Reshaping an antibody against YgiN

The target is the quinol monooxygenase YgiN from Thermoactinomycetaceae.

Target sequence: MNTHFGMYVKFTSHKGKRDLLVKELLTAAKNLQSIEGCLLYIINSSSSDENTVWVTEVWESPEAHKASLLLEESKAAIERAKNLIISVESIELSTIGGKGL

Starting antibody Fv, numbered sequentially along each chain: VH: DVQLQESGPSLVKPSQTLSLTCSVTGDFNIFGFWSWIRKFPGNRLEYMGYVMGIGRIGYNPSLKSRISITRDTSKNQYYLDLNSVTTEDTATYYCANLQTGYWGQGTLVTVSA VL: DIVLTQSPATLSVTPGNSVSLSCRASQSVKKLLHWYQQKSHESPRLLIKFASKLESGIPSRFSGSGSGTDFTLSINSVETEDFGMYFCQQDYSLLSTFGGGTKLEIK

Folding the sequences together gives this model.
């Protein structure tokens, strides 16, 4: 049974900045298409909180996730988004499987 | 560019908790691995652990029962708590972001009665 | 965890000569191996990252090579300011580790 490294990441945006944050996260997701260790990267707007974006991530391993953050493209994306974000929280998961994987 | 600075007590008594603060000037990258490292007498470096701005943590197994690393992204700070110290915890403590190679100046903490 | 073994522990050299320092990893760290210099009472100074990339402001007499498990730091024509401790550090695993260091001292 092969399990993967999963995360739910909660971004809280500044008021009125959620759509801009979503745009930056979609750009990051596009850049991840070339990253072999990233299995899933889904951006979700909260239906109940206009300042919240959830990202569902699945990586082959925690090390694969760390390696992706060392890339210059990742640094540039984070730099562009930092002023849109009030806070970020995450929940670590052991991803067992499912449709889409 | 990022600058890091350690602050906290230079003398701690055995069995107490060593508490240090790292203040970060510049970009407190929420995906950075904000680390604590210590250097013992005799020049041995030990990686103690990290906290990410997104809240993920990792601790050196040799310290896992005694260590806590936390952060406050609104203050651009992260923290080390090391419980139940002994004289063998005497070391120079550094905060660092190893992804960028930036280290603080280091602070010598002596554990003595 | 990934153990980094540095050799030699001490290297005595006359200024002007060239030296090589070794770092061997207990498992592959790909190219995620960095080299630091630390002089007495100073913070570590990053010299080489990603095995071979020279940091800005570091003299070109420093170079790094290797990948996987075997890495080398070379100093061409050692200068008196180069004496001190040298550490390798892997950043492949979630918990980074350091080698035991090589002391470069004047012969």
């Amino acid at each position: 049974m092969n399990t993967h490294f999963g995360m739910y990441v909660k971004f809280t945006s500044h008021k009125g900045k959620r759509d801009l944050l979503v745009k930056e996260l979609l750009t990051a997701a596009k850049n991840l298409q070339s990253i072999e260790g990233c299995l899933l990267y889904i951006i979700n707007s909260s239906s109940s909180d206009e300042n919240t974006v959830w990202v569902t991530e699945v990586w082959e391993s925690p090390e694969a996730h760390k390696a992706s953050l060392l890339l210059e493209e990742s640094k540039a994306a984070i730099e562009r988004a930092k002023n849109l974000i009030i806070s970020v929280e995450s929940i670590e998961l052991s991803t067992i499987g499912g449709k889409g994987l | 560019d990022v600058q890091l600075q350690e602050s906290g007590p230079s003398l701690v008594k055995p069995s107490q908790t060593l508490s240090l603060t790292c203040s970060v000037t510049g970009d407190f990258n929420i995906f950075g691995f904000w680390s604590w490292i210590r250097k013992f007498p005799g020049n041995r470096l030990e990686y103690m652990g990290y906290v990410m701005g997104i809240g993920r943590i990792g601790y050196n197994p040799s310290l896992k029962s005694r260590i806590s690393i936390t952060r406050d992204t609104s203050k651009n700070q992260y923290y080390l708590d090391l419980n139940s110290v002994t004289t063998e915890d005497t070391a120079t403590y550094y905060c660092a972001n190893l992804q960028t190679g930036y280290w603080g100046q280091g602070t010598l903490v002596t554990v003595s009665a | 965890d990934i153990v980094l073994t540095q050799s030699p522990a001490t290297l005595s050299v006359t200024p002007g000569n060239s030296v090589s320092l070794s770092c061997r990893a207990s498992q592959s760290v790909k190219k995620l191996l960095h080299w630091y210099q630390q002089k007495s009472h100073e913070s570590p100074r990053l010299l080489i990252k990603f095995a071979s990339k020279l940091e800005s402001g570091i003299p070109s007499r420093f170079s790094g090579s290797g990948s996987g498990t075997d890495f080398t730091l070379s100093i061409n024509s050692v200068e008196t300011e180069d004496f001190g401790m040298y550490f390798c550090q892997q950043d492949y695993s979630l918990l980074s580790t350091f080698g035991g260091g090589t002391k470069l001292e004047i012969k």

Every structure and binding effect described here comes from prediction rather than measurement.

1. Heavy Thr100, in CDR-H3, only grazes Lys75 on a target helix. Would T100D help or hurt predicted binding? It helps, and the variant replaces the starting design as the reference. Asp100 forms a salt bridge with Lys75, probably because its polar tip suits the lysine better than threonine's short, branched side chain.

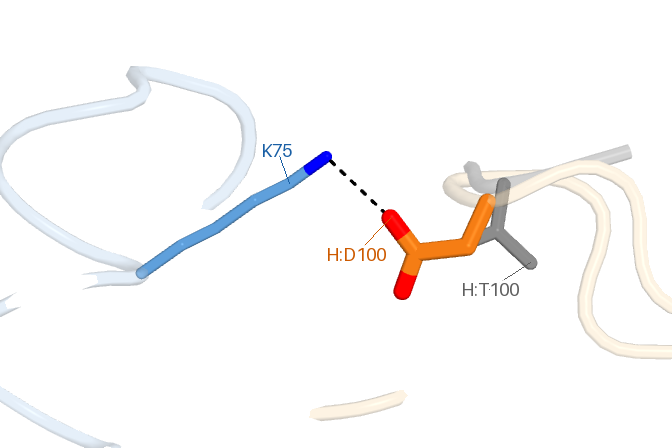
Heavy T100D beside target Lys75, with the old side chain gray, the new one orange and target residues blue. Here and below, any dashes link polar atoms that lie close in one sampled model; only those that persist from model to model count as bonds in the text.

2. Heavy Ile30 rests on the target's Val88, light Asp91 pairs with its Lys66, and light Leu94 touches its Pro62 and Lys66. Is heavy I30Y + light D91L + light L94V a predicted gain, a loss or neutral? A large gain, and all three carry forward. Tyr30 lies along Ser87 and Val88 and hydrogen-bonds to the Ile86 backbone. Leu91 trades the salt bridge for a backbone hydrogen bond to Lys66 and contact with Leu70, while Val94 meets Pro62, Glu63 and Lys66. Broader coverage of the target's strand may contribute, but no single substitution can take the credit.

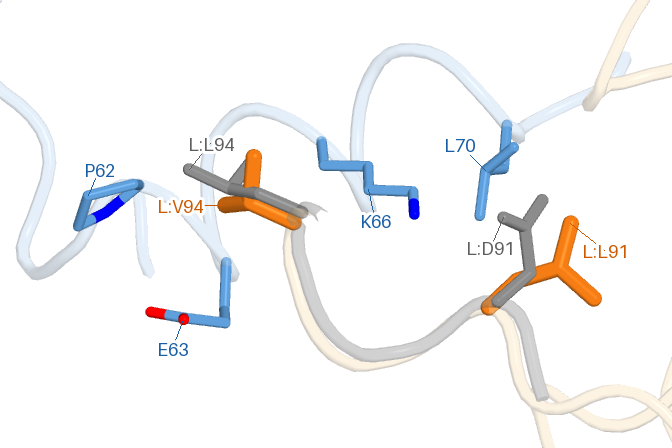
Light L94V and D91L with target Pro62, Glu63, Lys66 and Leu70.

3. Heavy Tyr30 and Ile54 lie against the target strand around Val88, and heavy Phe33 leans on target Lys66. Is it true that heavy Y30N + F33T + I54T changes predicted binding very little? False: it deteriorates sharply, and the reference stays. The variant has no reliable modelled placement on the target. Losing two aromatic rings together may strip away too much packing surface, though the substitutions cannot be separated.

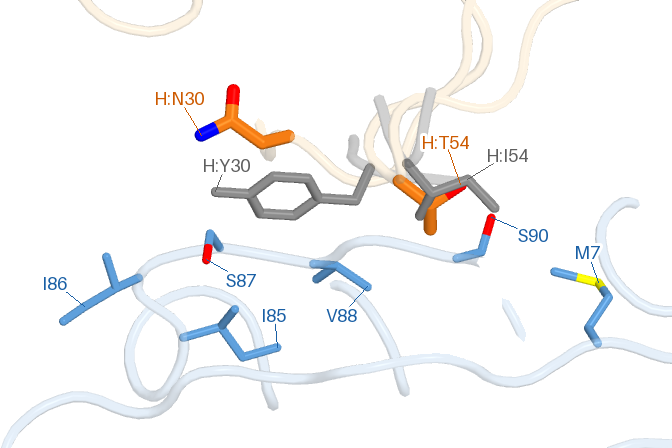
Heavy I54T and Y30N overlaid on the reference pose, with target Met7, Ile85 to Val88 and Ser90.

4. Heavy Tyr30 bonds to the target's Ile86 backbone, heavy Ile54 touches its Val88 and Ser90, and light Leu91 meets its Lys66 and Leu70. Does heavy Y30F + heavy I54S + light L91D improve predicted binding? No, it is on a par, and the reference stands. Phe30 loses the hydrogen bond but covers Ile85, Ser87 and Val88. Ser54 keeps only Val88, and Asp91 restores the Lys66 salt bridge. Either each substitution matters little or their effects cancel.

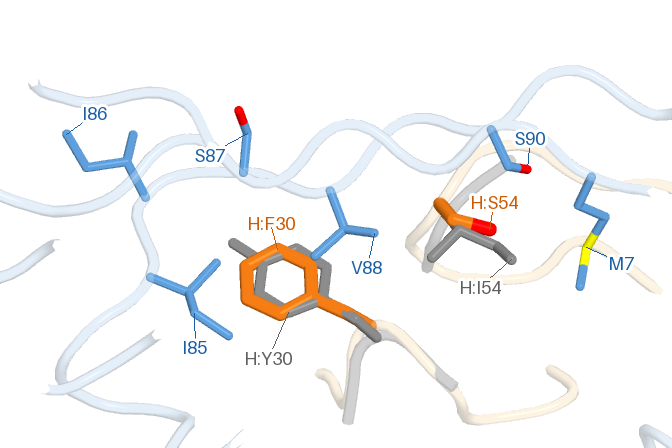
Heavy Y30F and I54S with target Met7, Ile85 to Val88 and Ser90.

5. Heavy Arg56, in CDR-H2, lies against the target's Phe5 and forms a salt bridge with its Glu92. Would R56L help or hurt in the model? It hurts badly and is not kept. No dependable complex emerges, so there are no new contacts to inspect. In this particular background, the arginine may help to hold the antibody in place.

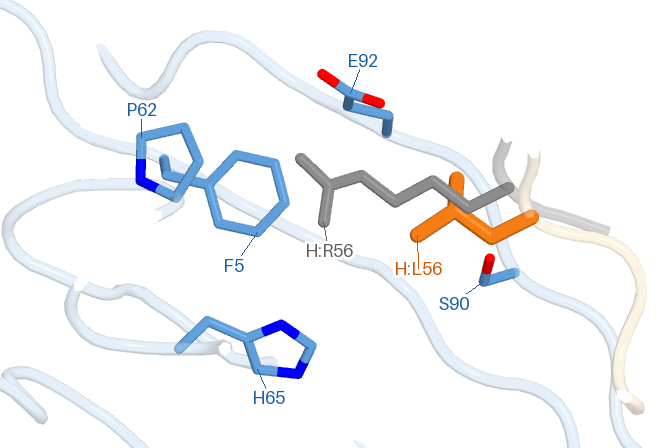
Heavy R56L overlaid on the reference pose, with target Phe5, Pro62, His65, Ser90 and Glu92.

6. Light Ser96, in CDR-L3, just brushes the target's Lys66. How would you label S96D for predicted binding: gain, loss or neutral? A gain, and it becomes the reference. Asp96 forms a salt bridge with Lys66, plausibly supplying the countercharge missing since light Asp91 was replaced. Elsewhere, heavy Ile54 regains backbone hydrogen bonds with target Ser90, while light Lys49 loses a salt bridge with target Glu72.

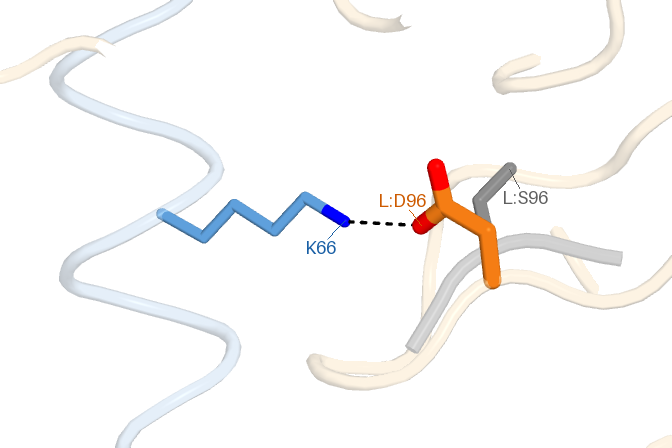
Light S96D beside target Lys66.

7. Light Asp96 now pairs with the target's Lys66. True or false: D96Y makes little difference to predicted binding? False: binding deteriorates greatly, so Asp96 stays. Tyr96 touches the lysine but cannot balance its charge, and light Leu91 loses contact with target Leu70. The ring probably both removes a useful charge pair and disturbs nearby packing.

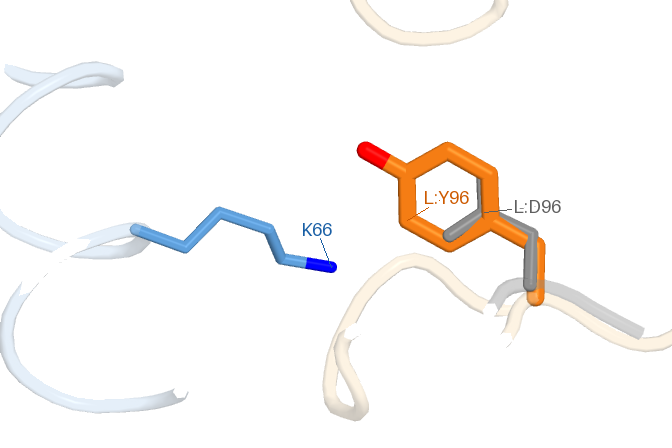
Light D96Y beside target Lys66.

8. Heavy Gly32, in CDR-H1, makes no lasting target contact, while heavy Arg56 meets the target's Phe5 and Glu92. Does heavy G32A + R56L improve predicted binding? Yes, and both enter the reference. Leu56 settles against Met7 and Glu92, and Ala32 makes no lasting contact either. R56L fared badly in variant 5, so context matters. Alanine may stiffen its loop, or light Asp96, absent then, may make the arginine dispensable. The contacts do not settle which.

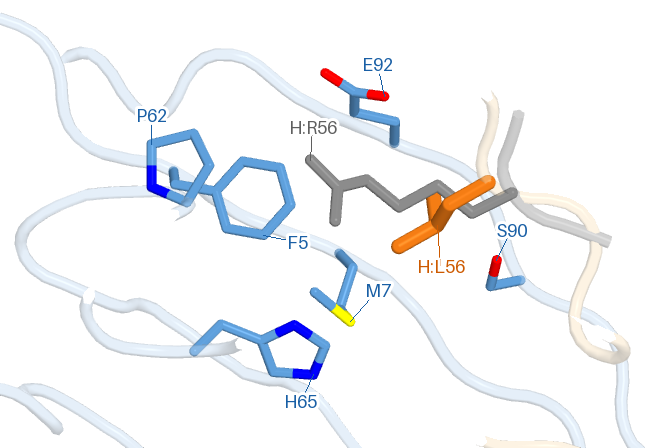
Heavy R56L with target Phe5, Met7, Pro62, His65, Ser90 and Glu92.

9. Heavy Phe31 sits among the target's Phe11, Leu69 and Ile78, and heavy Phe33 touches its Lys66. Would heavy F31V + F33Y help or hurt the predicted interaction? Hurt, so the reference holds. Tyr33 keeps Lys66, but Val31 no longer reaches Phe11. Heavy Tyr30 takes up contacts with Phe11, Ile78 and Ile85, giving up its Ile86 hydrogen bond and Ser87 contact. Valine may underfill this hydrophobic patch, although Tyr33 could share the blame.

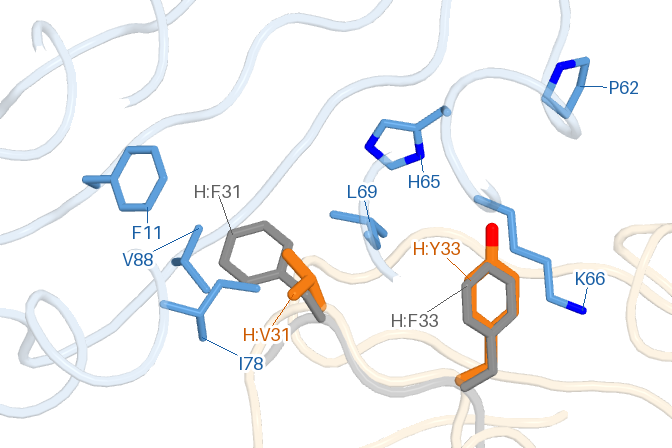
Heavy F31V and F33Y with target Phe11, Pro62, His65, Lys66, Leu69, Ile78 and Val88.

10. Heavy Asn29 skims the target's Ile78, and heavy Gly53 skims its Val88. Is heavy N29E + G53L a gain, a loss or neutral in the prediction? A loss, and it is set aside. Glu29 finds no stable partner, and Leu53 still only skims Val88. Light Leu91 and Val94 lose their packing against target Leu70 and Lys66, respectively. Replacing glycine might strain CDR-H2, but the local contacts offer no clear explanation.

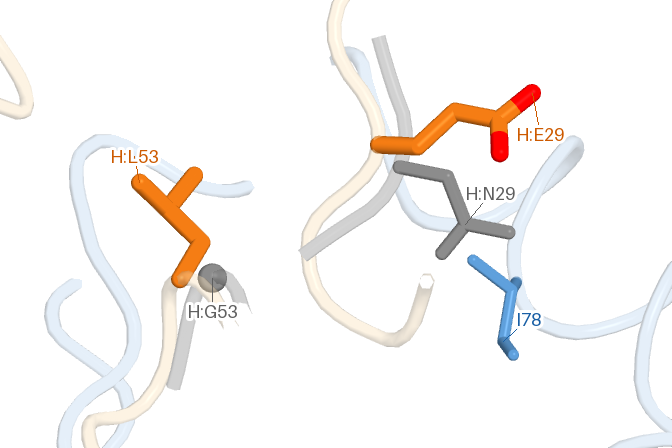
Heavy N29E and G53L with target Ile78.

11. Heavy Ile54 touches the target's Val88 and Ser90 and makes backbone hydrogen bonds with Ser90. Is it true that I54T barely changes predicted binding? True, and the reference is unchanged. Thr54 keeps the Val88 contact and the backbone-to-backbone bond. That bond needs no particular side chain, and threonine branches much as isoleucine does, which may explain the tolerance.

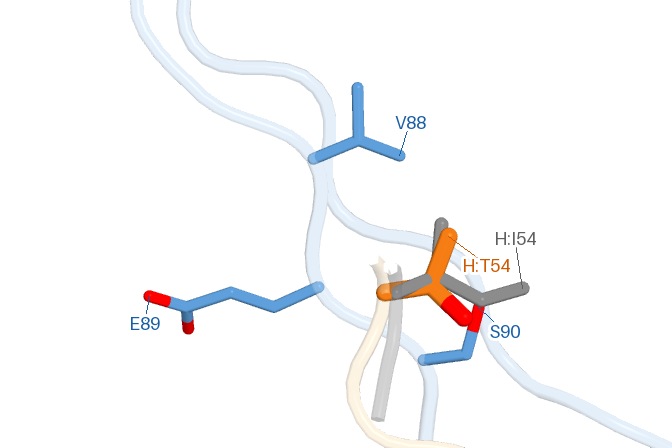
Heavy I54T with target Val88, Glu89 and Ser90.

12. Heavy Phe31 contacts the target's Phe11, Leu69 and Ile78, while heavy Met52 lightly touches its His65 and Leu69. Does heavy F31Y + M52Y bind better in the model? No, it declines steeply and is dropped. Tyr31 keeps the same neighbors and Tyr52 presses against His65 and Leu69, but heavy Ile54 loses its hold on target Ser90. The bulk at 52 may push CDR-H2 off the strand, or the hydroxyl at 31 may suit its greasy surroundings poorly.

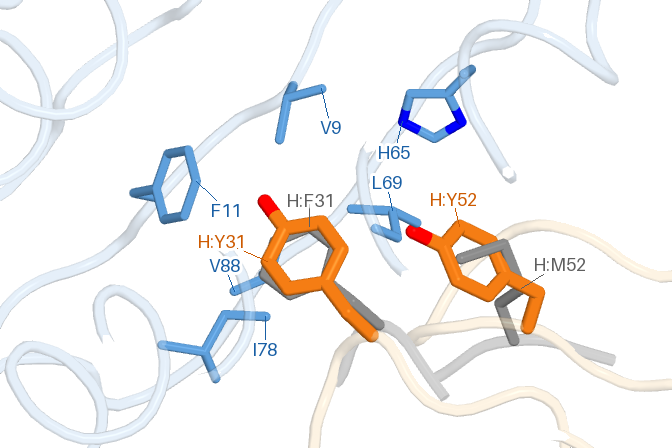
Heavy F31Y and M52Y with target Val9, Phe11, His65, Leu69, Ile78 and Val88.

13. Heavy Asp100 forms a salt bridge with the target's Lys75. Would D100N help or hurt predicted binding? Neither, really, so Asp100 remains. Asn100 only brushes the lysine, while heavy Met52 gains contact with target His65 and light Val94 gains a backbone hydrogen bond to target Glu63. These may compensate, or a polar group of aspartate's shape may be enough without the charge.

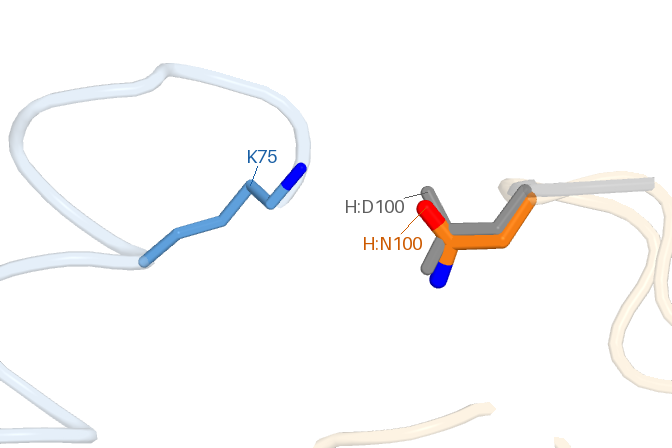
Heavy D100N beside target Lys75.

14. Heavy Asn29 grazes the target's Ile78, heavy Ile54 holds its Val88 and Ser90, and light Val94 touches its Pro62 and Lys66. Would you call heavy N29S + heavy I54H + light V94H a predicted gain, a loss or neutral? Neutral, and none is kept. Ser29 still grazes Ile78. His54 preserves the backbone bonds, adds a side-chain hydrogen bond to Ser90 and reaches Glu89. His94 keeps Pro62 and trades Lys66 for Glu63. The new polar contacts may merely replace interactions with water.

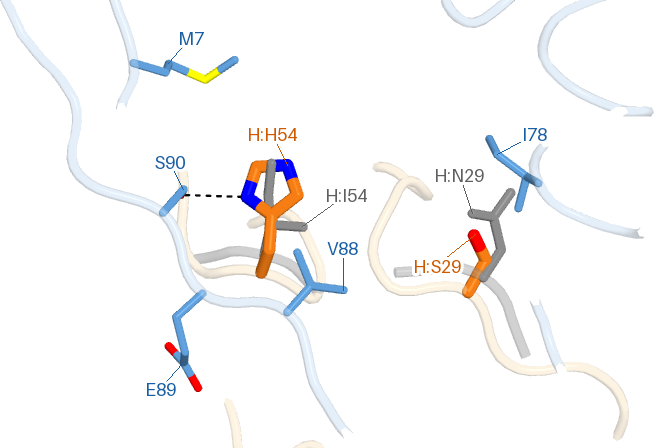
Heavy I54H and N29S with target Met7, Ile78, Val88, Glu89 and Ser90.

15. Heavy Tyr30 lies along the target's Ile86 to Val88, light Lys31 has no persistent target partner, and light Tyr92 skims target Glu63. True or false: heavy Y30W + light K31N + light Y92F leaves predicted binding much the same? True, and the reference stays. Trp30 lacks the hydrogen bond but spreads across Ile85 to Val88, suggesting room for a larger ring. Asn31 and Phe92 remain as peripheral as their predecessors.

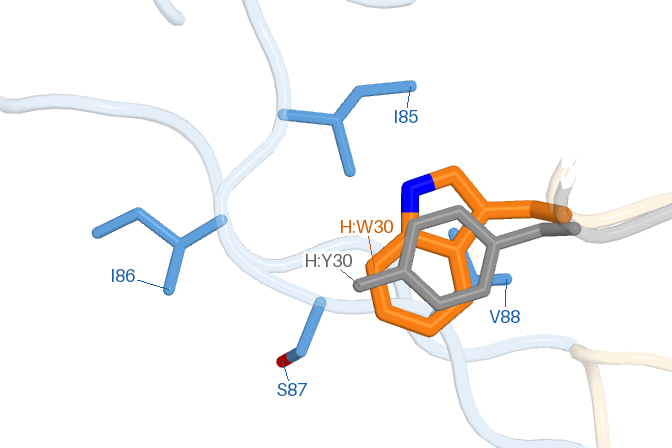
Heavy Y30W with target Ile85, Ile86, Ser87 and Val88.

16. Heavy Tyr30 hydrogen-bonds to the target's Ile86 backbone, and heavy Asp100 pairs with its Lys75. Does heavy Y30F + D100T improve predicted binding? No, it declines, and the reference holds. Phe30 covers Ile85 to Val88 without the hydrogen bond, and Thr100 has no steady hold on the target. Variant 1 makes threonine the likelier cause, though this pair alone cannot show it.

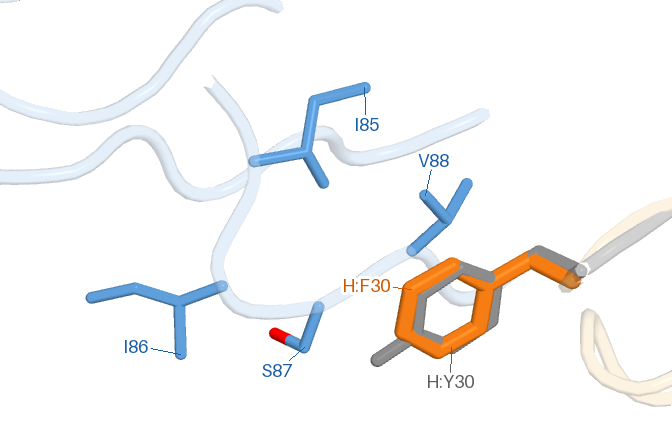
Heavy Y30F with target Ile85, Ile86, Ser87 and Val88.

17. Heavy Tyr30 rests on the target's Ser87 and Val88 and bonds to its Ile86 backbone. Would Y30F alone help or hurt in the model? Neither, really, and Tyr30 stays. Phe30 keeps Ser87 and Val88 and adds Ile85, so the ring appears to matter more than the hydroxyl. This also points to D100T as the source of the loss in variant 16.

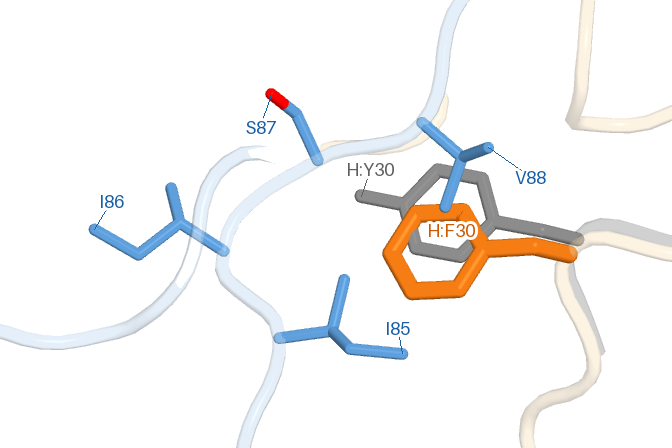
Heavy Y30F with target Ile85, Ile86, Ser87 and Val88.

The best design overall is variant 8, predicted to bind far better than the start. It carries heavy I30Y + G32A + R56L + T100D and light D91L + L94V + S96D.

Final sequence: VH: DVQLQESGPSLVKPSQTLSLTCSVTGDFNYFAFWSWIRKFPGNRLEYMGYVMGIGLIGYNPSLKSRISITRDTSKNQYYLDLNSVTTEDTATYYCANLQDGYWGQGTLVTVSA VL: DIVLTQSPATLSVTPGNSVSLSCRASQSVKKLLHWYQQKSHESPRLLIKFASKLESGIPSRFSGSGSGTDFTLSINSVETEDFGMYFCQQLYSVLDTFGGGTKLEIK

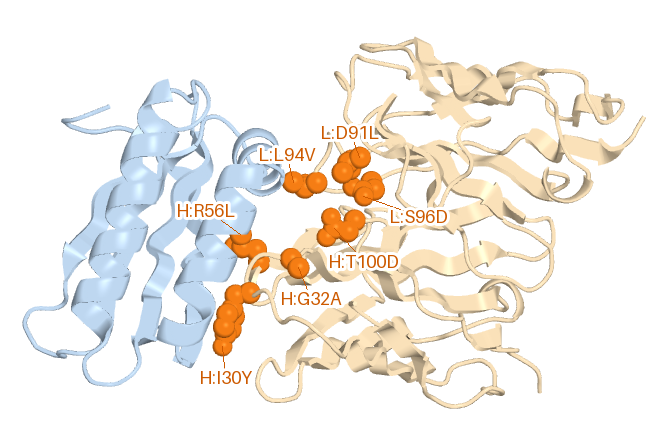
The final complex, with the target pale blue, the antibody pale orange and side chains that differ from the start shown as orange spheres.

So what does YgiN want from a binder? The predictions favor aromatic packing from CDR-H1. Heavy 30 accepts tyrosine, phenylalanine or, alongside other substitutions, tryptophan against the target's Ile85 to Val88. Phenylalanine at heavy 31 suits the target's Phe11, Leu69 and Ile78, and heavy Phe33 lies against its Lys66.

They also favor partners for the target's lysines. Lys66, which several CDR-L3 residues contact, is best served by aspartate at light 96. Near Lys75, heavy 100 does better with aspartate or asparagine than with threonine. Heavy 54 tolerates varied side chains, and its backbone pairs with target Ser90 in the best design. Leucine at heavy 56 is favored only in the design that also has heavy Ala32 and light Asp96.

The predictions argue against tyrosine at light 96 and against the combinations that shrink the CDR-H1 rings or add bulk at heavy 52 or 53, though those changes were never isolated. Extra contacts alone are no guarantee of better predicted binding.